Client: My minibinder covers a patch of strands and loops on an HNH nuclease domain-containing protein from Enterobacterales.

The target sequence is: MSITQERLKEVLKYDPLTGLFVWIKRTNSRSTPGKIAWNADTYGYIQIMIDKKLIFAHRLAFLYMDGALPPADKCVDHINGNPKDNRWDNLRIVTQFVNQQNRHKVRKGAKSELIGANWCKARGVWRSAIRINGQRKELGSFQTAELAHEAYMKAKAEMCR

The starting binder is: SKDKLFEPLAESIMAFPEKEKKILFKLLYKFQKKMTEEEFKEIGEAAKKGDYEKVLELLKKFE

Computed backbone of the complex, before any changes:
């Protein structure tokens, strides 16, 4: 069950001018009221745990400001390229770069349909990885399977050269 | 790591008036990757004192 705008505003305060989410209600051991929700993944994206669901702060900003999460077929882009900068004027919804033929065949939630794209249930993101000489190389975290697959295809093309 | 130093700095800057806070966060996000641990701490100490002009001066050195 997805988090609602009402629930989000009950537990966190978002300041669009600073890009920060601050806890206003304790929901777990890490949600001390008054503290900044500041847990970055390996790639610098801020993630917030609400009701046992780990959600990107940049997606929560849209839920907070617009009342709905970004559409499933669109991504949030950080205009200045800094994944920690969640100021409202630094976020934009962008059309997925990918790969129109795959959209007609893609099953929702299917991790193996796009090569190199793996759903990370714990974080609610798609991860991209490629194996080089038997060694797994992480290529990033992505909001859609298509973006993770694109990263895989770029890395694979560099290998084939 | 420097990511652990961002939060205390950000908390200190949050106490500034809204207009100043907006300016400082824009600069902080722009330059955070260029800052050493010592620079984070120096700027943090100025921010704890509420010294907007000093914080601004220190951040603008990265321009």
């Amino acid at each position: 069950m997805s988090i609602t705008q009402e629930r989000l505003k009950e537990v966190l305060k978002y300041d669009p001018l600073t890009g920060l989410f601050v806890w206003i209600k304790r929901t777990n051991s890490r949600s001390t009221p008054g503290k900044i929700a500041w847990n970055a993944d390996t790639y610098g994206y801020i993630q917030i745990m609400i009701d046992k669901k780990l959600i990107f702060a940049h997606r929560l900003a849209f839920l907070y400001m617009d009342g709905a999460l970004p559409p499933a077929d669109k991504c949030v882009d950080h205009i200045n390229g800094n994944p920690k900068d969640n100021r409202w004027d630094n976020l934009r919804i962008v059309t997925q770069f990918v790969n129109q033929q795959n959209r007609h065949k893609v099953r929702k939630g299917a991790k193996s349909e796009l090569i190199g794209a793996n759903w990370c249930k714990a974080r609610g993101v798609w991860r991209s990885a490629i194996r080089i000489n038997g060694q797994r190389k992480e290529l990033g975290s992505f909001q859609t399977a298509e973006l993770a697959h694109e990263a895989y295809m770029k890395a694979k093309a560099e290998m084939c050269r | 790591s420097k990511d652990k130093l961002f939060e205390p700095l950000a908390e200190s800057i949050m106490a500034f008036p809204e207009k100043e806070k907006k300016i400082l966060f824009k600069l902080l996000y722009k330059f955070q990757k260029k800052m050493t641990e010592e620079e984070f701490k120096e700027i943090g100490e100025a921010a704890k004192k509420g010294d907007y002009e000093k914080v601004l001066e220190l951040l603008k050195k990265f321009e």

How do they fit together?

Consultant: Every structure and outcome here is a computed prediction, with no experimental measurement behind it. The binder's first helix lies across the target's L20, V22, I36 and W38 and reaches K84. Its second helix meets target residues D15, L17, T18 and L20, along with N82, D85 and R87.

Client: Take K33->D. The binder's K33, in the second helix, has no lasting contact with the target.

Consultant: It scores above the start and becomes the working design. D33 makes no lasting contact either, though the binder's D3 gains a hydrogen bond and close contact with target W38. The benefit seems indirect, and the contacts don't reveal its cause.

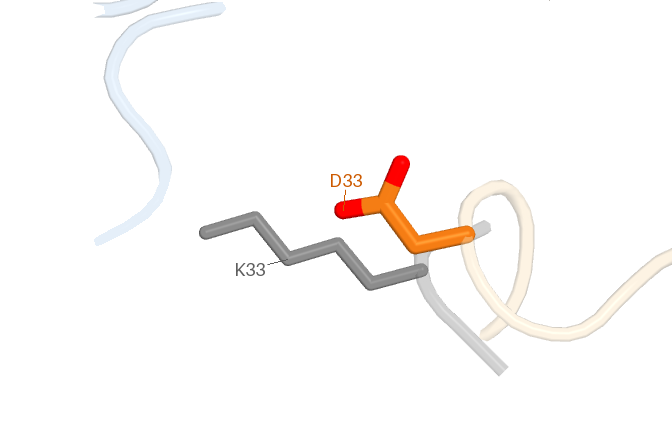
K33->D, with no target residue near enough to draw; close-ups show the old side chain in gray, the new one in orange and target residues in blue. Here and below, any dashes link polar atoms that lie close in one sampled model; the text counts only contacts that most of the models share.

Client: What about E7->K? The binder's E7, in the first helix, rests against target I36.

Consultant: That scores level with the working design, so E7 stays. The lysine touches I36 and W38, and both it and the binder's E11 hydrogen-bond to the I36 backbone, while D3 loses some contact with W38. Charge seems to matter little at position 7.

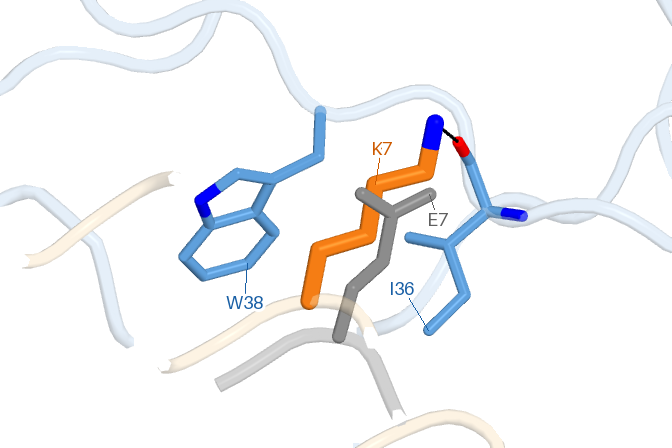
E7->K beside target I36 and W38.

Client: And K21->R? In the second helix, K21 forms a salt bridge with target D15 and lies against T18.

Consultant: The variant scores below the working design and is dropped. Arginine keeps the bridge but loses T18. The binder's M14 also leaves target V22 and I36, although E11 gains a salt bridge to target K35. Positive charge alone is apparently insufficient: the broad end of arginine may fit less well than slender lysine.

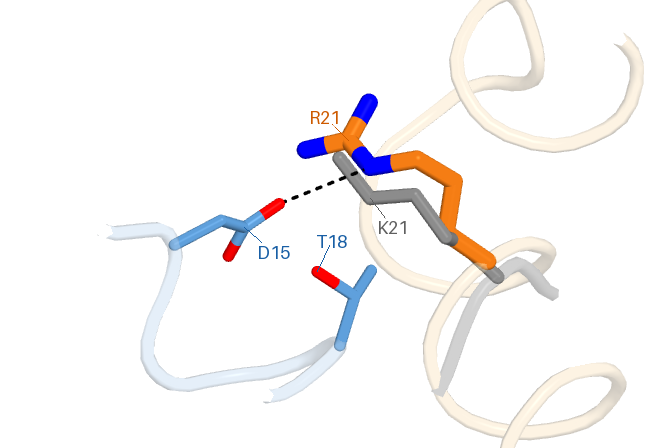
K21->R with target D15 and T18.

Client: How about E7->Q, where the glutamate touches target I36?

Consultant: The score is essentially unchanged, and the substitution isn't kept. Glutamine touches I36 too. Negative, positive and neutral side chains now perform alike here, perhaps because each offers I36 a similar carbon stem.

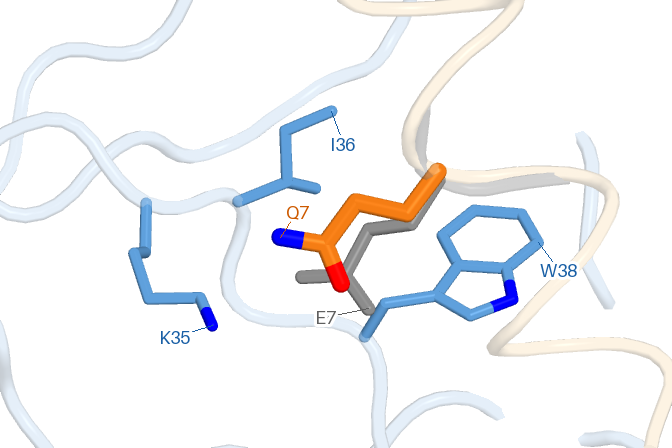
E7->Q near target K35, I36 and W38.

Client: Consider E7->Q + P8->E + M14->L, all in the first helix. E7 touches target I36, P8 has no steady partner, and M14 covers L20, V22 and I36.

Consultant: Together they score above the working design, and all three carry forward. Q7 hydrogen-bonds to the I36 backbone and touches W38, E8 has no steady partner, and L14 retains only I36. The binder's E11 gains a salt bridge to K35 and a hydrogen bond to the I36 backbone, while D3 loses its hydrogen bond to W38 and K26 slips from target R87. Removing proline may make the helix more regular, but no single substitution can take the credit.

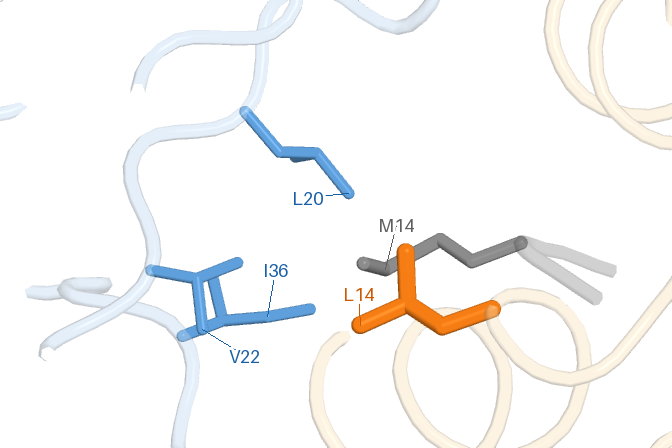
M14->L with target L20, V22 and I36.

Client: Next is F6->M + Q7->K + A10->E. F6 rests on target W38, Q7 touches W38 and bonds to the I36 backbone, and A10 just grazes L20 and I36.

Consultant: This scores far below the working design and is discarded. The binder can't be placed reliably, so there are no new contacts to trust. Lysine at position 7 is tolerated in an earlier design, and I suspect A10->E, which points a larger, charged group at hydrophobic residues. The combination can't establish that.

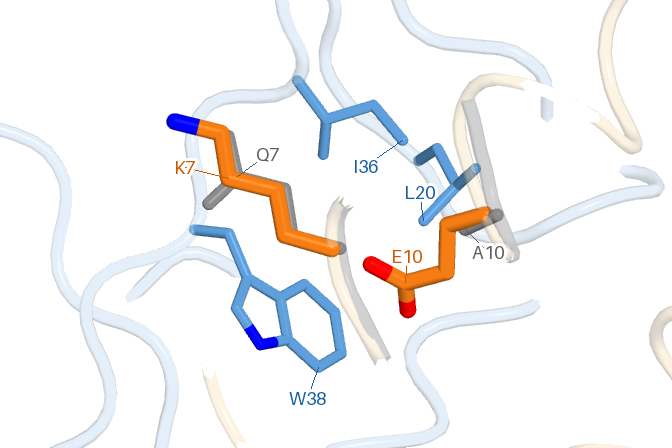
A10->E and Q7->K near target L20, I36 and W38, with the variant laid onto the earlier design's pose.

Client: What happens with D3->F + L14->F + F25->M? D3 has a salt bridge to target K84 and a backbone hydrogen bond to W38. L14 touches I36, and F25, in the second helix, lies over T18 and L20.

Consultant: The score falls far below the working design's, so none is kept. F3 touches target A40, I46 and K84, and F14 covers L20, V22 and I36, but M25 holds only L20. The D3 and E11 salt bridges disappear, as does Q7's hydrogen bond to I36. Extra hydrophobic contact seems not to repay those losses, though blame can't be assigned individually.

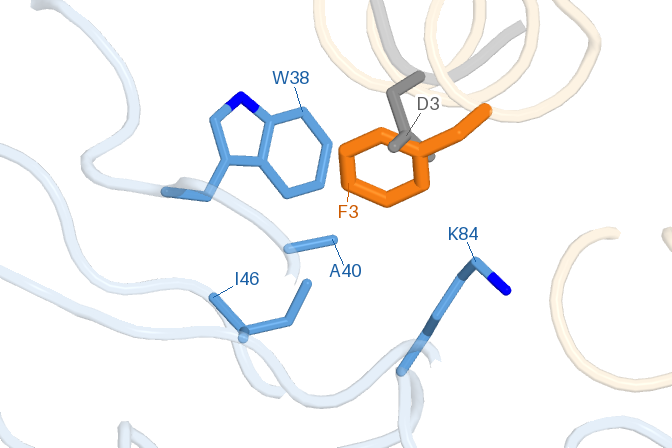
D3->F among target W38, A40, I46 and K84.

Client: And E11->Q + L14->R + F25->M? E11 pairs with target K35 and bonds to the I36 backbone, L14 touches I36, and F25 covers T18 and L20.

Consultant: Far below the working design, and also set aside. The binder adopts a different pose: R14 forms a salt bridge with target D66 and touches W88, M25 meets D66, and Q11 has no steady contact. Removing one charge pair while putting arginine against a hydrophobic patch plausibly makes the original site less attractive.

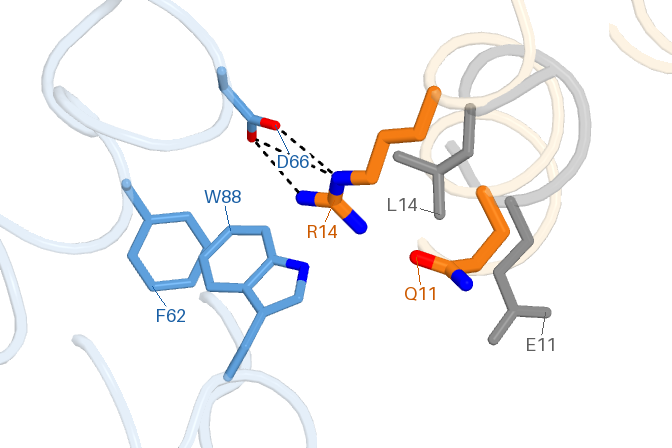
L14->R and E11->Q with target F62, D66 and W88, the old binder laid onto the new pose.

Client: What about D3->Y + F25->W + K26->D? D3 engages target K84 and W38, F25 covers T18 and L20, and K26 only brushes R87.

Consultant: This variant scores far below the working design, which stands. Y3 lies against target K35, I36 and W38 and bonds to the I36 backbone, while E11 loses that bond and its hold on K35. W25 still covers T18 and L20, and D26 forms a salt bridge with R87. Tyrosine may displace E11, but the three effects are entangled.

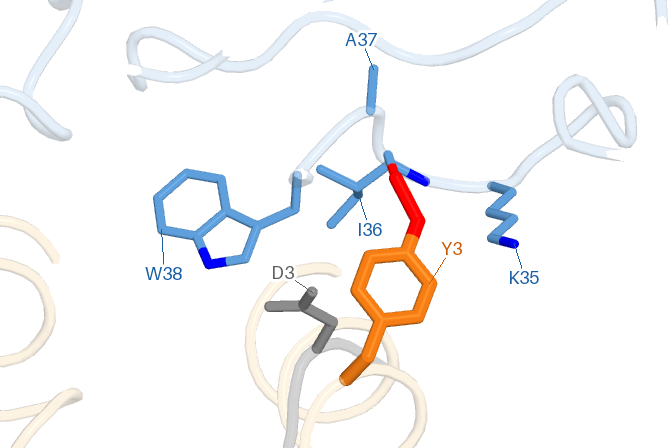
D3->Y with target K35, I36, A37 and W38, the old binder laid onto the new pose.

Client: Suppose F25->W comes alone, replacing the ring over target T18 and L20.

Consultant: By itself it scores far below the working design, so phenylalanine stays. Tryptophan touches the same residues, and the binder's Y29 gains W38. However, Q7 loses W38, E11 loses its hydrogen bond to I36, and Q32 loses its bond to target N82. The larger ring probably shifts how both helices sit, and could account for much of the previous variant's drop.

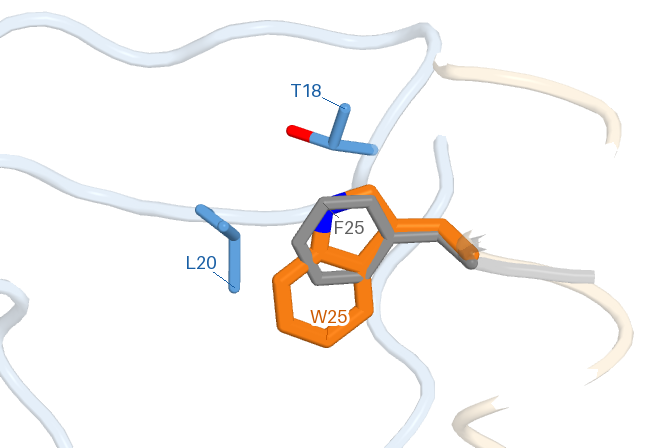
F25->W over target T18 and L20.

Client: How does F31->V fare? F31 is in the second helix, with no persistent target contact.

Consultant: It scores about even with the working design and isn't adopted. Valine makes no such contact either, and the binder's K26 regains R87. The interface seems not to need a ring here.

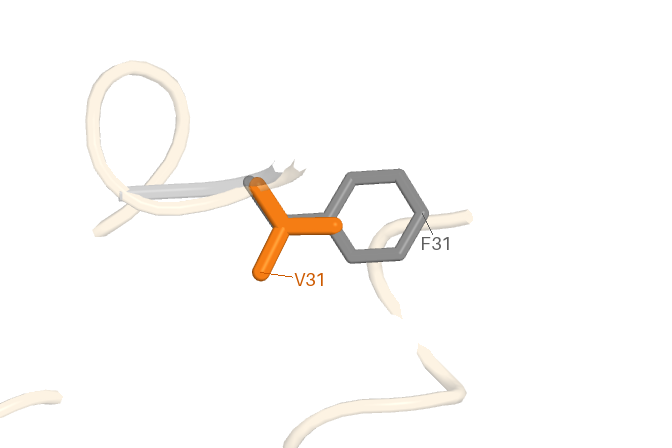
F31->V, with no target residue close enough to draw.

Client: And its neighbour, Q32->E? The glutamine hydrogen-bonds to target N82.

Consultant: No real difference in score, so Q32 remains. Glutamate keeps the bond, and the binder's L14 picks up L20. Both side chains can accept a hydrogen bond, which may explain the tie; the charge brings no evident benefit despite nearby target K84.

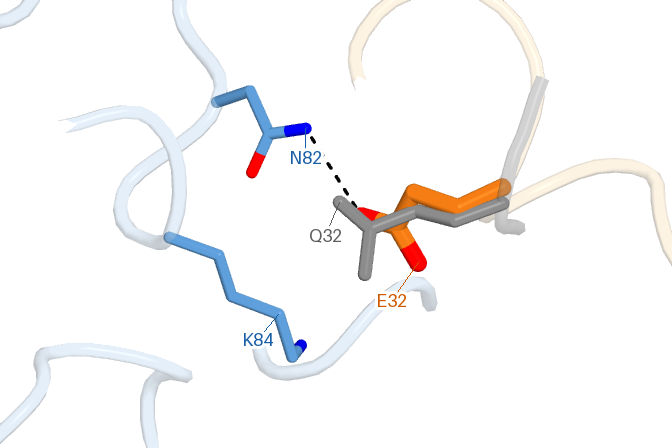
Q32->E beside target N82 and K84.

Client: What of F6->M alone, where the ring rests on target W38?

Consultant: Its score matches the working design's, and F6 is retained. Methionine also lies against W38, and L14 again gains L20. A flexible hydrophobic side chain evidently suffices, so this substitution alone is unlikely to explain the drop with F6->M + Q7->K + A10->E.

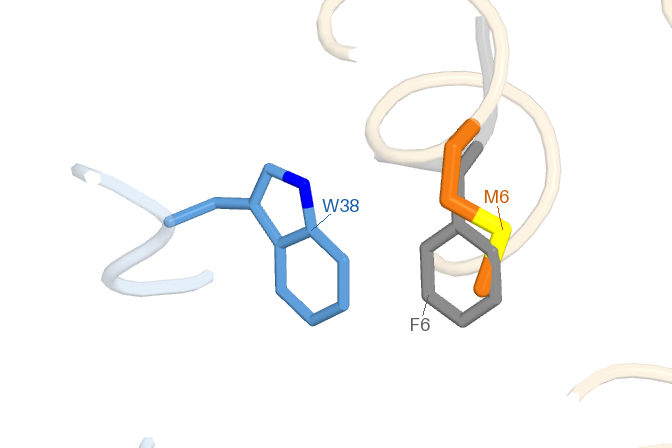
F6->M against target W38.

Client: Now Y29->Q. This second-helix tyrosine hydrogen-bonds to the target's T18 backbone, bonds to N82 through its own backbone, and nestles against K84, D85 and R87.

Consultant: The variant scores far below the working design and is rejected. No dependable binding arrangement emerges. Tyrosine ties two target loops together, and glutamine probably has neither the reach nor the flat surface to do that.

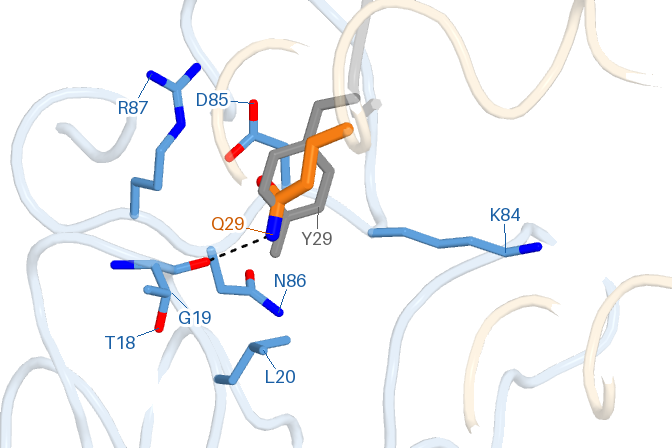
Y29->Q amid target T18, G19, L20 and K84 through R87.

Client: And Q32->M, replacing the side chain that hydrogen-bonds to target N82?

Consultant: That scores above the working design and takes its place. Methionine gives up the bond and lies against target K84, while the binder's K22 gains contact with L17. Nonpolar contact with the lysine's carbon stem may be worth more than the hydrogen bond that glutamine and glutamate both make.

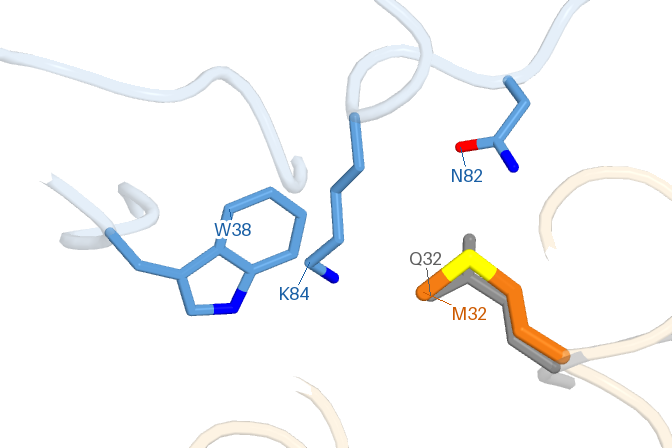
Q32->M near target W38, N82 and K84.

Client: What about L5->A? L5, in the first helix, has no regular target partner.

Consultant: It scores on a par with the working design, so L5 stays. Alanine has no partner either. D3 loses its salt bridge to K84, which suggests that this bridge isn't essential.

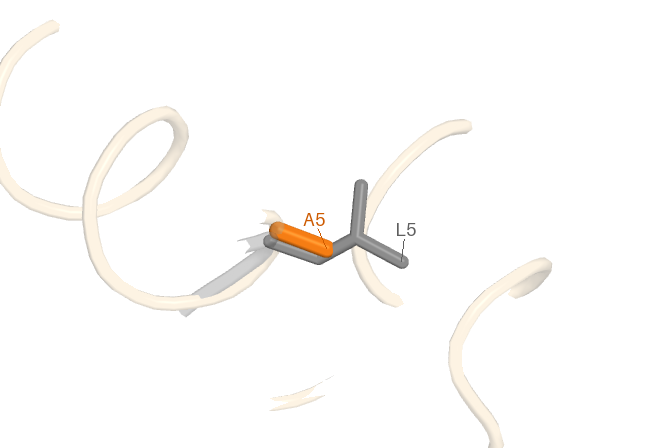
L5->A, with no target residue within drawing range.

Client: Which design is best overall?

Consultant: The one carrying E7->Q + P8->E + M14->L + Q32->M + K33->D. It scores far above the start, and its interface is predicted with confidence.

Its sequence is: SKDKLFQELAESILAFPEKEKKILFKLLYKFMDKMTEEEFKEIGEAAKKGDYEKVLELLKKFE

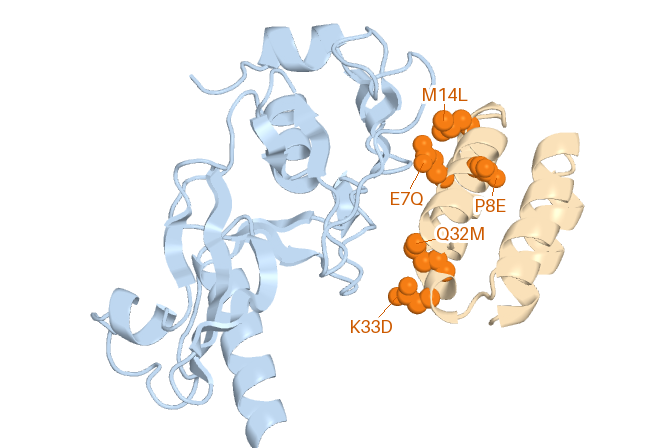
The whole final complex, with the target pale blue, the binder pale orange and side chains that differ from the start as orange spheres.

Client: So what does this target want from a binder?

Consultant: The predictions favor a second helix with tyrosine at 29 bridging the target's T18 and N82 loops, and phenylalanine at 25 over T18 and L20. They prefer lysine at 21 against D15, and methionine at 32 along K84.

In the first helix, they accept phenylalanine or methionine at 6 against W38, and several long polar side chains at 7. The best design also has E11 engaging target K35 and I36, L14 against I36, no proline at 8, and aspartate at 33 away from the interface. Of these, only the aspartate is tested alone.

The clearest things to avoid are tryptophan at 25, glutamine at 29 and arginine at 21. Charges at 10 or 14 and rings at 3 are suspect, though they appear only in combinations. A new contact is no guarantee of better predicted binding, especially when it comes with losses elsewhere along the interface.